# Substitutions in a minibinder against a CGGC domain-containing protein

The target was a CGGC domain-containing protein from Clostridiaceae, and the sequence used may represent a single domain of it. The binding site consisted of an exposed β-strand together with the helices and loops flanking it.

Target sequence: MNIGVKYCGGCNSKYDRKEFLCLLKKDFNYNFEIAELDKIYDIIIVLCGCTSCCANHYELKFKFEKILVTCKEDYYMVKNILKKYKL

Starting minibinder, 89 residues: PRPAEVLRRYVEDFERIANNYIRAKGIPKTARVEILQEEENGSTYFRLLFSDGDIVSRRLKGLKGMSPSEQKREARRELLRVLRQVLPQ

In the starting design, the binder's third strand paired with the target strand through backbone hydrogen bonds to Lys66 and Leu68. Beside this pairing, binder Glu38, Glu40 and Tyr45 lay against the target helix carrying Tyr76, Met77 and Asn80. All structures and effects on binding described here were computed, and none was measured.

## 1. E39H, V56L, S57Y and R58T

The first design combined E39H in a loop with V56L, S57Y and R58T in the third strand. Binder Glu39 had grazed target Asn80, Val56 and Arg58 had rested against target Leu68, and Ser57 had hydrogen-bonded to target Glu65 while pairing with the backbone of Lys66 and Leu68.

The variant was predicted to bind worse, so the starting design remained the baseline. It could not be placed reliably on the target. A bulky tyrosine may have disturbed the strand pairing, although the effects of the four substitutions could not be separated.

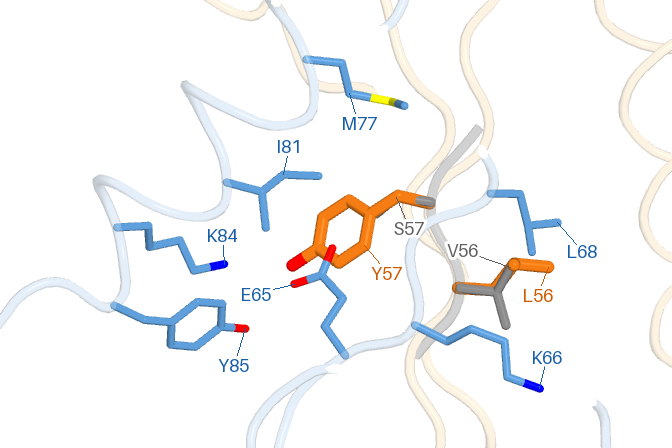
S57Y and V56L are overlaid on the baseline pose near target Glu65, Lys66 and Leu68, with old side chains in gray, new ones in orange and target residues in blue. Only one of the repeated predictions is pictured each time, with dashes for its possible hydrogen bonds; the discussion ignores those that don't recur across predictions.

## 2. R59D

R59D reversed the charge of binder Arg59, a third-strand residue that had formed a salt bridge with target Asp74 and touched Glu73 and Met77. The substitution was predicted to weaken binding severely and was discarded. No dependable model of the complex emerged, but an aspartate here would face two acidic target residues, making repulsion a likely cause.

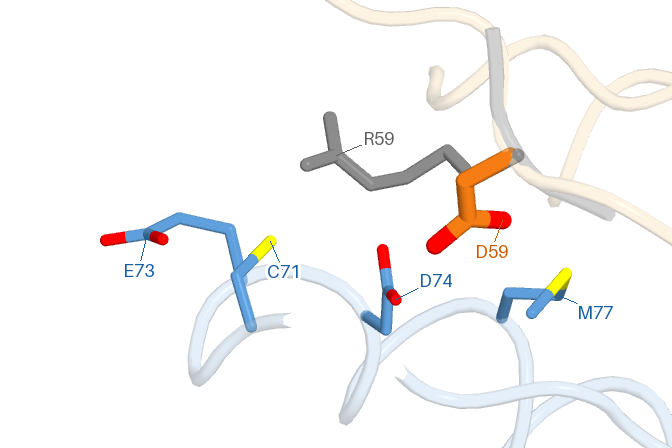
R59D is superimposed on the baseline pose beside target Glu73, Asp74 and Met77.

## 3. R58K

Binder Arg58, which lay against target Leu68 from the third strand, underwent the conservative substitution R58K. This design was predicted to bind far better and became the baseline.

Lys58 kept the contact with Leu68, and Val82 in the binder's second helix now reached the same leucine. Lysine retains the positive charge without the broad guanidinium group, so it may have left room for closer hydrophobic packing.

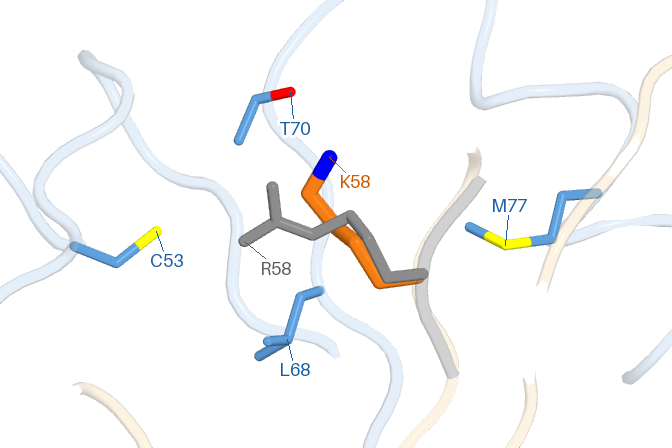
R58K is shown with target Cys53, Leu68, Thr70 and Met77.

## 4. S57W

S57W placed tryptophan in the middle of the paired strand, where binder Ser57 had bonded to target Glu65 and to the backbone of Lys66 and Leu68. It was predicted to be very harmful, and serine was retained.

The variant had no well-defined bound arrangement. The indole ring probably could not fit near target Met77 and Ile81 without forcing the strands apart, and the substitution also removed the hydroxyl available to Glu65.

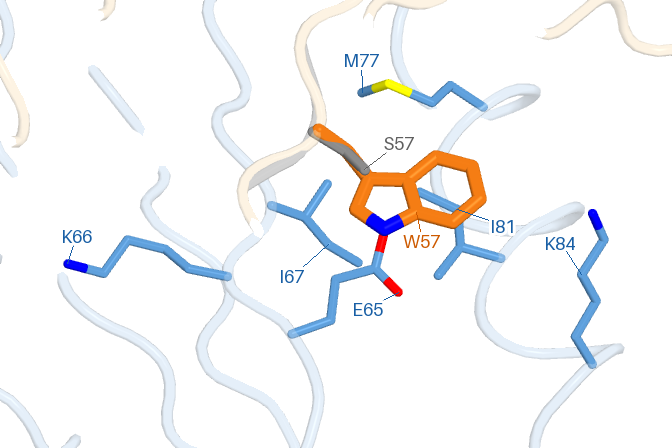
S57W is laid onto the baseline pose among target Glu65, Lys66, Met77 and Ile81.

## 5. D54R

Early in the third strand, D54R replaced binder Asp54, which had contacted target Phe62. The substitution was predicted to strengthen binding and joined R58K in the baseline.

Arg54 still lay against Phe62 and also hydrogen-bonded to its backbone, while binder Ile55 gained a backbone hydrogen bond with target Phe64. The long side chain, a hydrogen-bond donor unlike aspartate, appeared to fasten this end of the strand and extend the pairing.

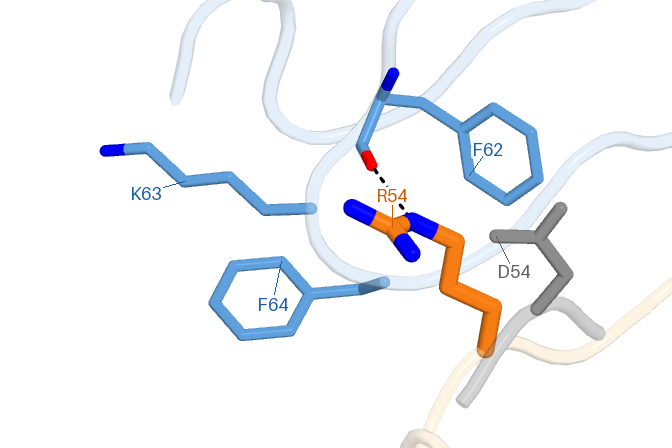
D54R is shown beside target Phe62, Lys63 and Phe64.

## 6. L36R, E40D, R54W and S57A

This design carried L36R in the first strand, E40D in a loop, and R54W and S57A in the third strand. Binder Leu36 had brushed target Lys84 and Glu40 had touched Tyr76, while binder Arg54 and Ser57 had hydrogen-bonded to the target's Phe62 backbone and Glu65, respectively. Together, the substitutions were predicted to diminish binding greatly, and none was kept.

Arg36 brought a positive charge close to Lys84, and Asp40 still touched Tyr76. Trp54 contacted Phe62 without the hydrogen bond, and Ala57 preserved the backbone pairing but lost the bond to Glu65. The repulsion or either lost bond could have contributed.

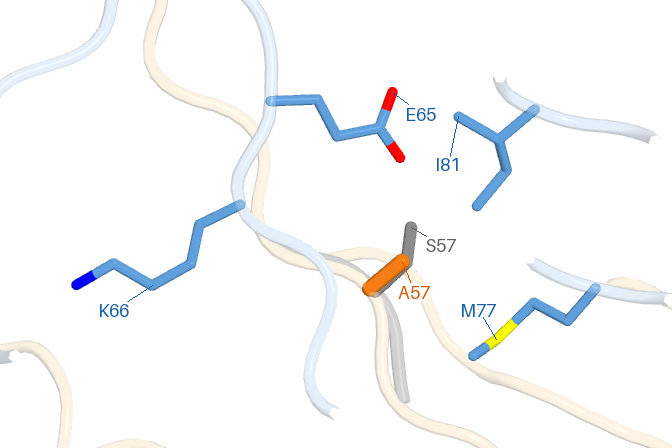
S57A is shown with target Glu65, Lys66, Met77 and Ile81.

## 7. V82R

V82R introduced a charge into the second helix, where binder Val82 had leaned against target Leu68. The design was predicted to bind far worse and was set aside. Arg82 still reached Leu68, so the contacts alone did not explain the result. A long, charged side chain was plausibly a poor replacement for a compact hydrophobic one beside leucine.

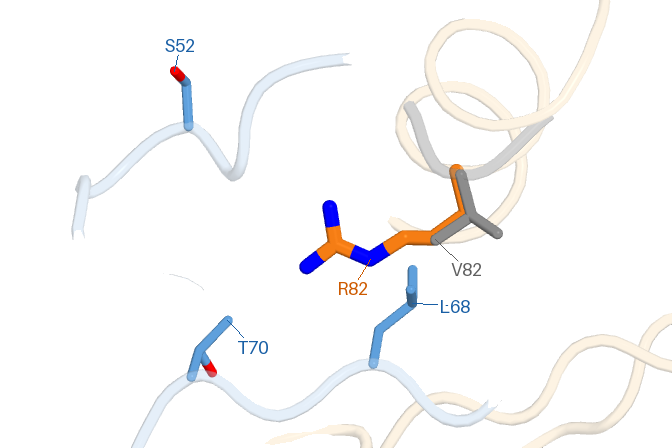
V82R is shown near target Ser52, Leu68 and Thr70.

## 8. I55R

Binder Ile55, changed here by I55R, had touched target Glu65 and paired with the backbone of Phe64 and Lys66. Predicted binding was essentially unchanged, and the baseline kept isoleucine. Arg55 preserved these contacts and added a hydrogen bond to target Tyr85. The position seemed to contribute mainly through its backbone, with the added bond bringing little net benefit.

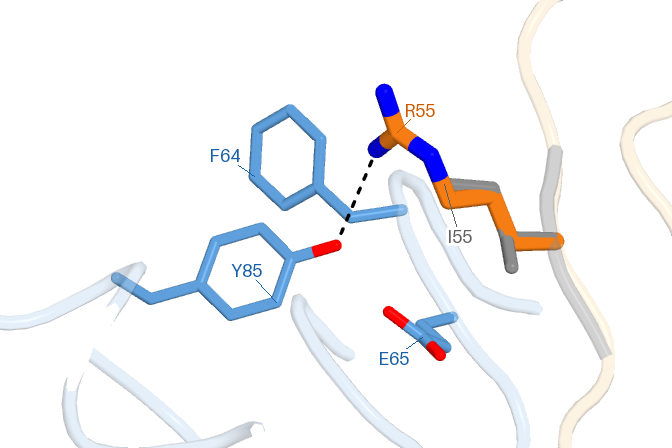
I55R is shown alongside target Phe64, Glu65 and Tyr85.

## 9. K61Q

In the loop after the third strand, K61Q neutralized binder Lys61, which had made only glancing contact with target Thr51, Thr70 and Cys71. The substitution was predicted to be harmless but offered no advantage and was not adopted.

Gln61 hydrogen-bonded to Thr70. Elsewhere, binder Glu38 lost contact with target Tyr76, and binder Arg47 lost its salt bridge to target Glu65, so gains and losses may have cancelled.

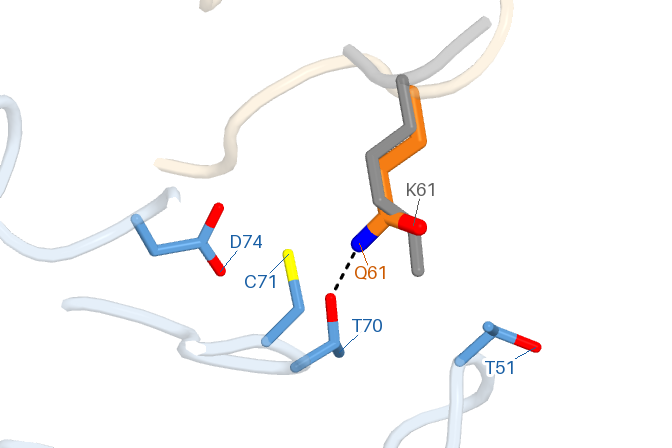
K61Q is shown with target Thr51, Thr70, Cys71 and Asp74.

## 10. P88L

Near the binder's C-terminus, P88L replaced a loop proline that had rested on target Tyr58. The design was predicted to bind about as well as the baseline, so proline stayed. Leu88 touched target Ala55 as well as Tyr58, and binder Lys61 settled against target Cys71. Extra packing so near a potentially mobile chain end probably counted for little.

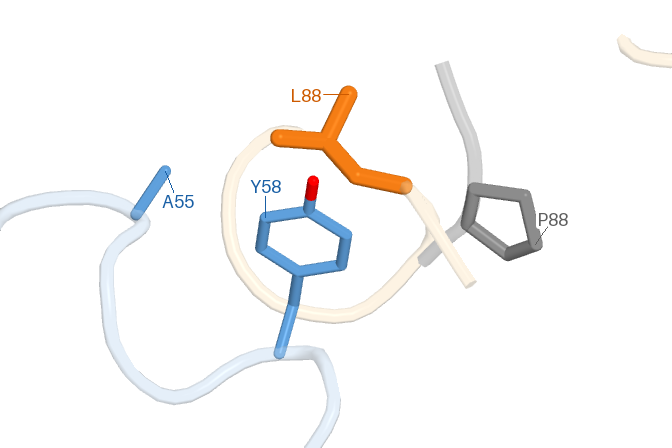
P88L is shown against target Ala55 and Tyr58.

## 11. R59V

R59V removed the charge of binder Arg59, which had contacted target Met77 and formed a salt bridge with Asp74. The predicted effect on binding was negligible, and the baseline was unchanged.

Val59 touched both residues without the salt bridge. Binder Lys61 now paired with Asp74 and binder Asn41 bonded to the backbone of target Glu73, although binder Glu38 lost contact with Met77. Set beside R59D, this suggested that the acidic patch tolerated a neutral residue, perhaps because Lys61 compensated, but not a negative one.

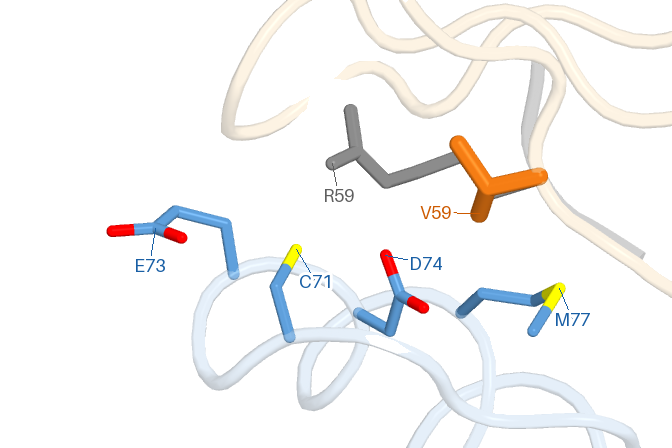
R59V is shown beside target Glu73, Asp74 and Met77.

## 12. V82Q

With V82Q, an uncharged polar side chain replaced the helical binder valine that had contacted target Leu68. The substitution was predicted to weaken binding sharply and was dropped. Gln82 made no persistent contact with the target. Since glutamine and arginine both fared poorly, the position likely depended on a compact nonpolar side chain.

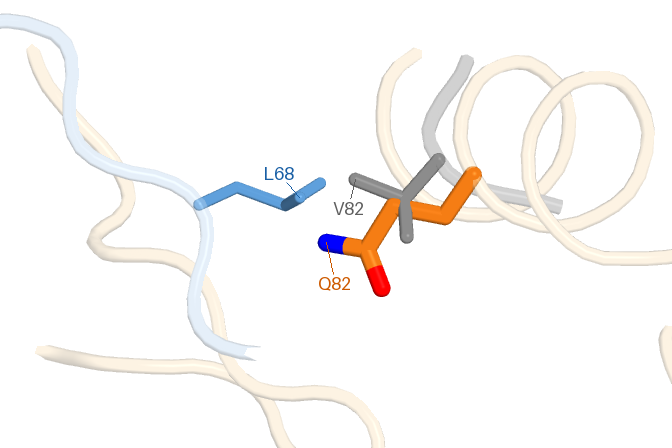
V82Q is shown with target Leu68.

## 13. I17V, N41R, I55L and L79I

Two substitutions in this design, I17V and L79I, affected binder helix residues that had no lasting target contact. N41R altered a loop residue that had skimmed target Glu73 and Tyr76, and I55L altered the strand residue that touched target Glu65 and paired with Phe64 and Lys66. The combination was predicted to boost binding, and all four entered the baseline.

Arg41 lay against Tyr76 and hydrogen-bonded to it. Leu55 reproduced the contacts of isoleucine, while Val17 and Ile79 remained outside the interface. The Tyr76 interaction was the most visible explanation, but N41R was never tested alone, and changes in the binder's internal packing could also have mattered.

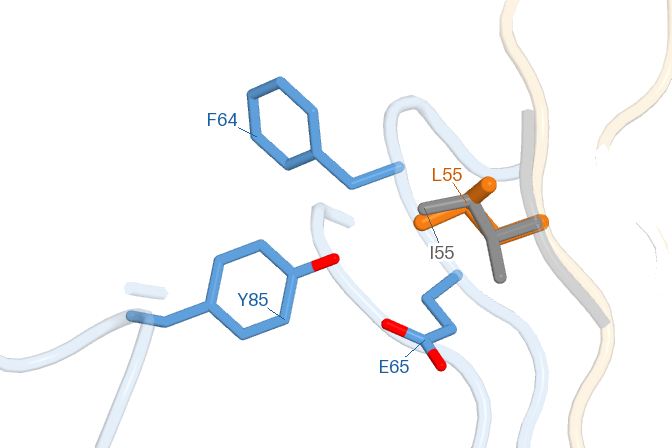
I55L is shown near target Phe64, Glu65 and Tyr85.

## 14. K61F

K61F put an aromatic ring in place of binder Lys61, which in this baseline hydrogen-bonded to target Thr70 and touched Cys71. It was predicted to be neither helpful nor harmful, and lysine was kept. Phe61 had no stable contact with the target, while binder Arg59 gained one with target Glu73. As with K61Q, the contacts of this loop position appeared dispensable.

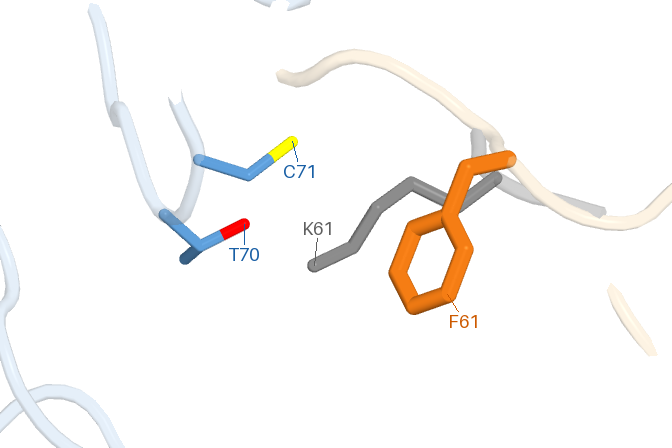
K61F is shown with target Thr70 and Cys71.

## 15. L55R

L55R replaced binder Leu55, which had lain against target Glu65 and bonded to the backbone of Phe64 and Lys66. Binding was predicted to stay about the same, leaving leucine in the baseline. Arg55 held the same contacts, this time without a bond to target Tyr85. The result again pointed to a role played mainly by the backbone.

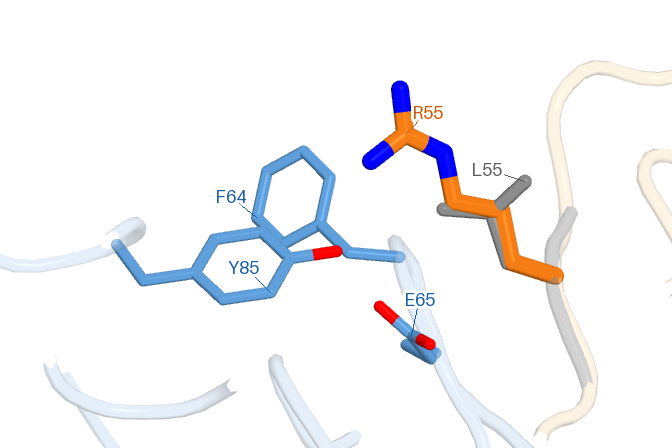
L55R is shown beside target Phe64, Glu65 and Tyr85.

## 16. Q85W

In the second helix, Q85W enlarged binder Gln85, which had only lightly touched target Cys54, Ala55, His57, Tyr58 and Leu68. The design was predicted to bind no better or worse and was not carried forward.

Trp85 packed against target Thr51, Cys54 and Leu68. Binder Arg59 gained contact with target Glu73, while binder Lys61 lost its bond to target Thr70. There seemed to be room for a large ring here, but little to gain from filling it.

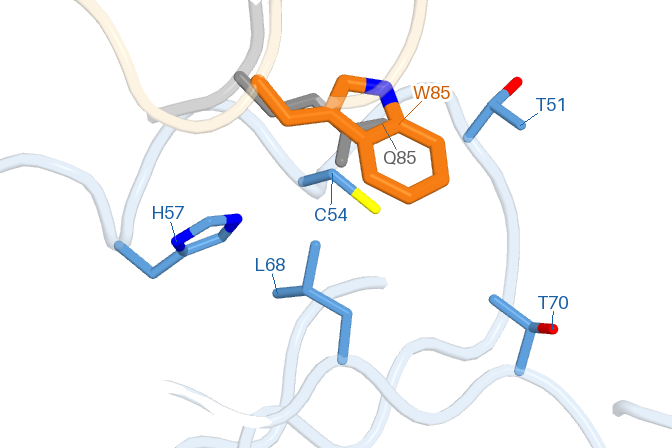
Q85W is shown among target Thr51, Cys54, His57, Leu68 and Thr70.

## The best design and the preferences of the site

Design 13 ranked highest in the series. It differed from the start by I17V, N41R, D54R, I55L, R58K and L79I, had a confidently modelled interface, and was predicted to bind far better than the starting design.

Final sequence: PRPAEVLRRYVEDFERVANNYIRAKGIPKTARVEILQEEERGSTYFRLLFSDGRLVSKRLKGLKGMSPSEQKREARREILRVLRQVLPQ

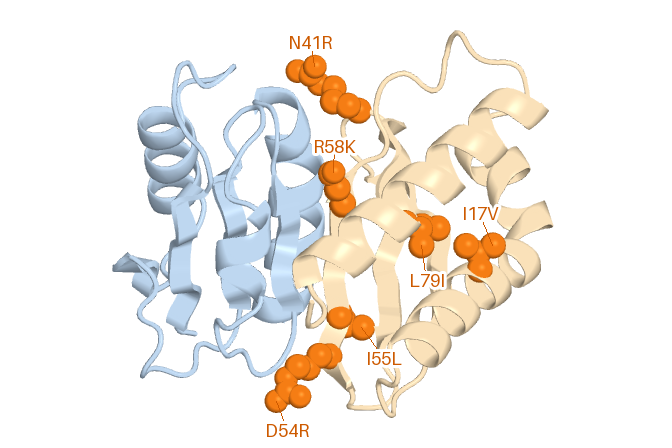
The final complex is shown with the target in pale blue, the binder in pale orange and the side chains that differ from the start as orange spheres.

The predictions favored a binder strand paired through positions 55 and 57 with the backbone of target Phe64, Lys66 and Leu68. Along that strand, they preferred arginine at 54, bonding to the backbone of target Phe62, and a small serine at 57, bonding to target Glu65. Target Leu68 was best enclosed by lysine rather than arginine at binder position 58 and a compact hydrophobic valine at 82, with Val56 alongside. Binder Glu38, Glu40, Arg41 and Tyr45 covered the target helix around Tyr76 and Met77, although their individual contributions were not isolated.

Binder positions 55, 61, 85 and 88 tolerated quite different side chains, and position 59 accepted valine as well as arginine. The features to avoid, according to the predictions, were a bulky aromatic residue at 57, a negative charge at 59 facing target Glu73 and Asp74, and a long polar or charged side chain at 82.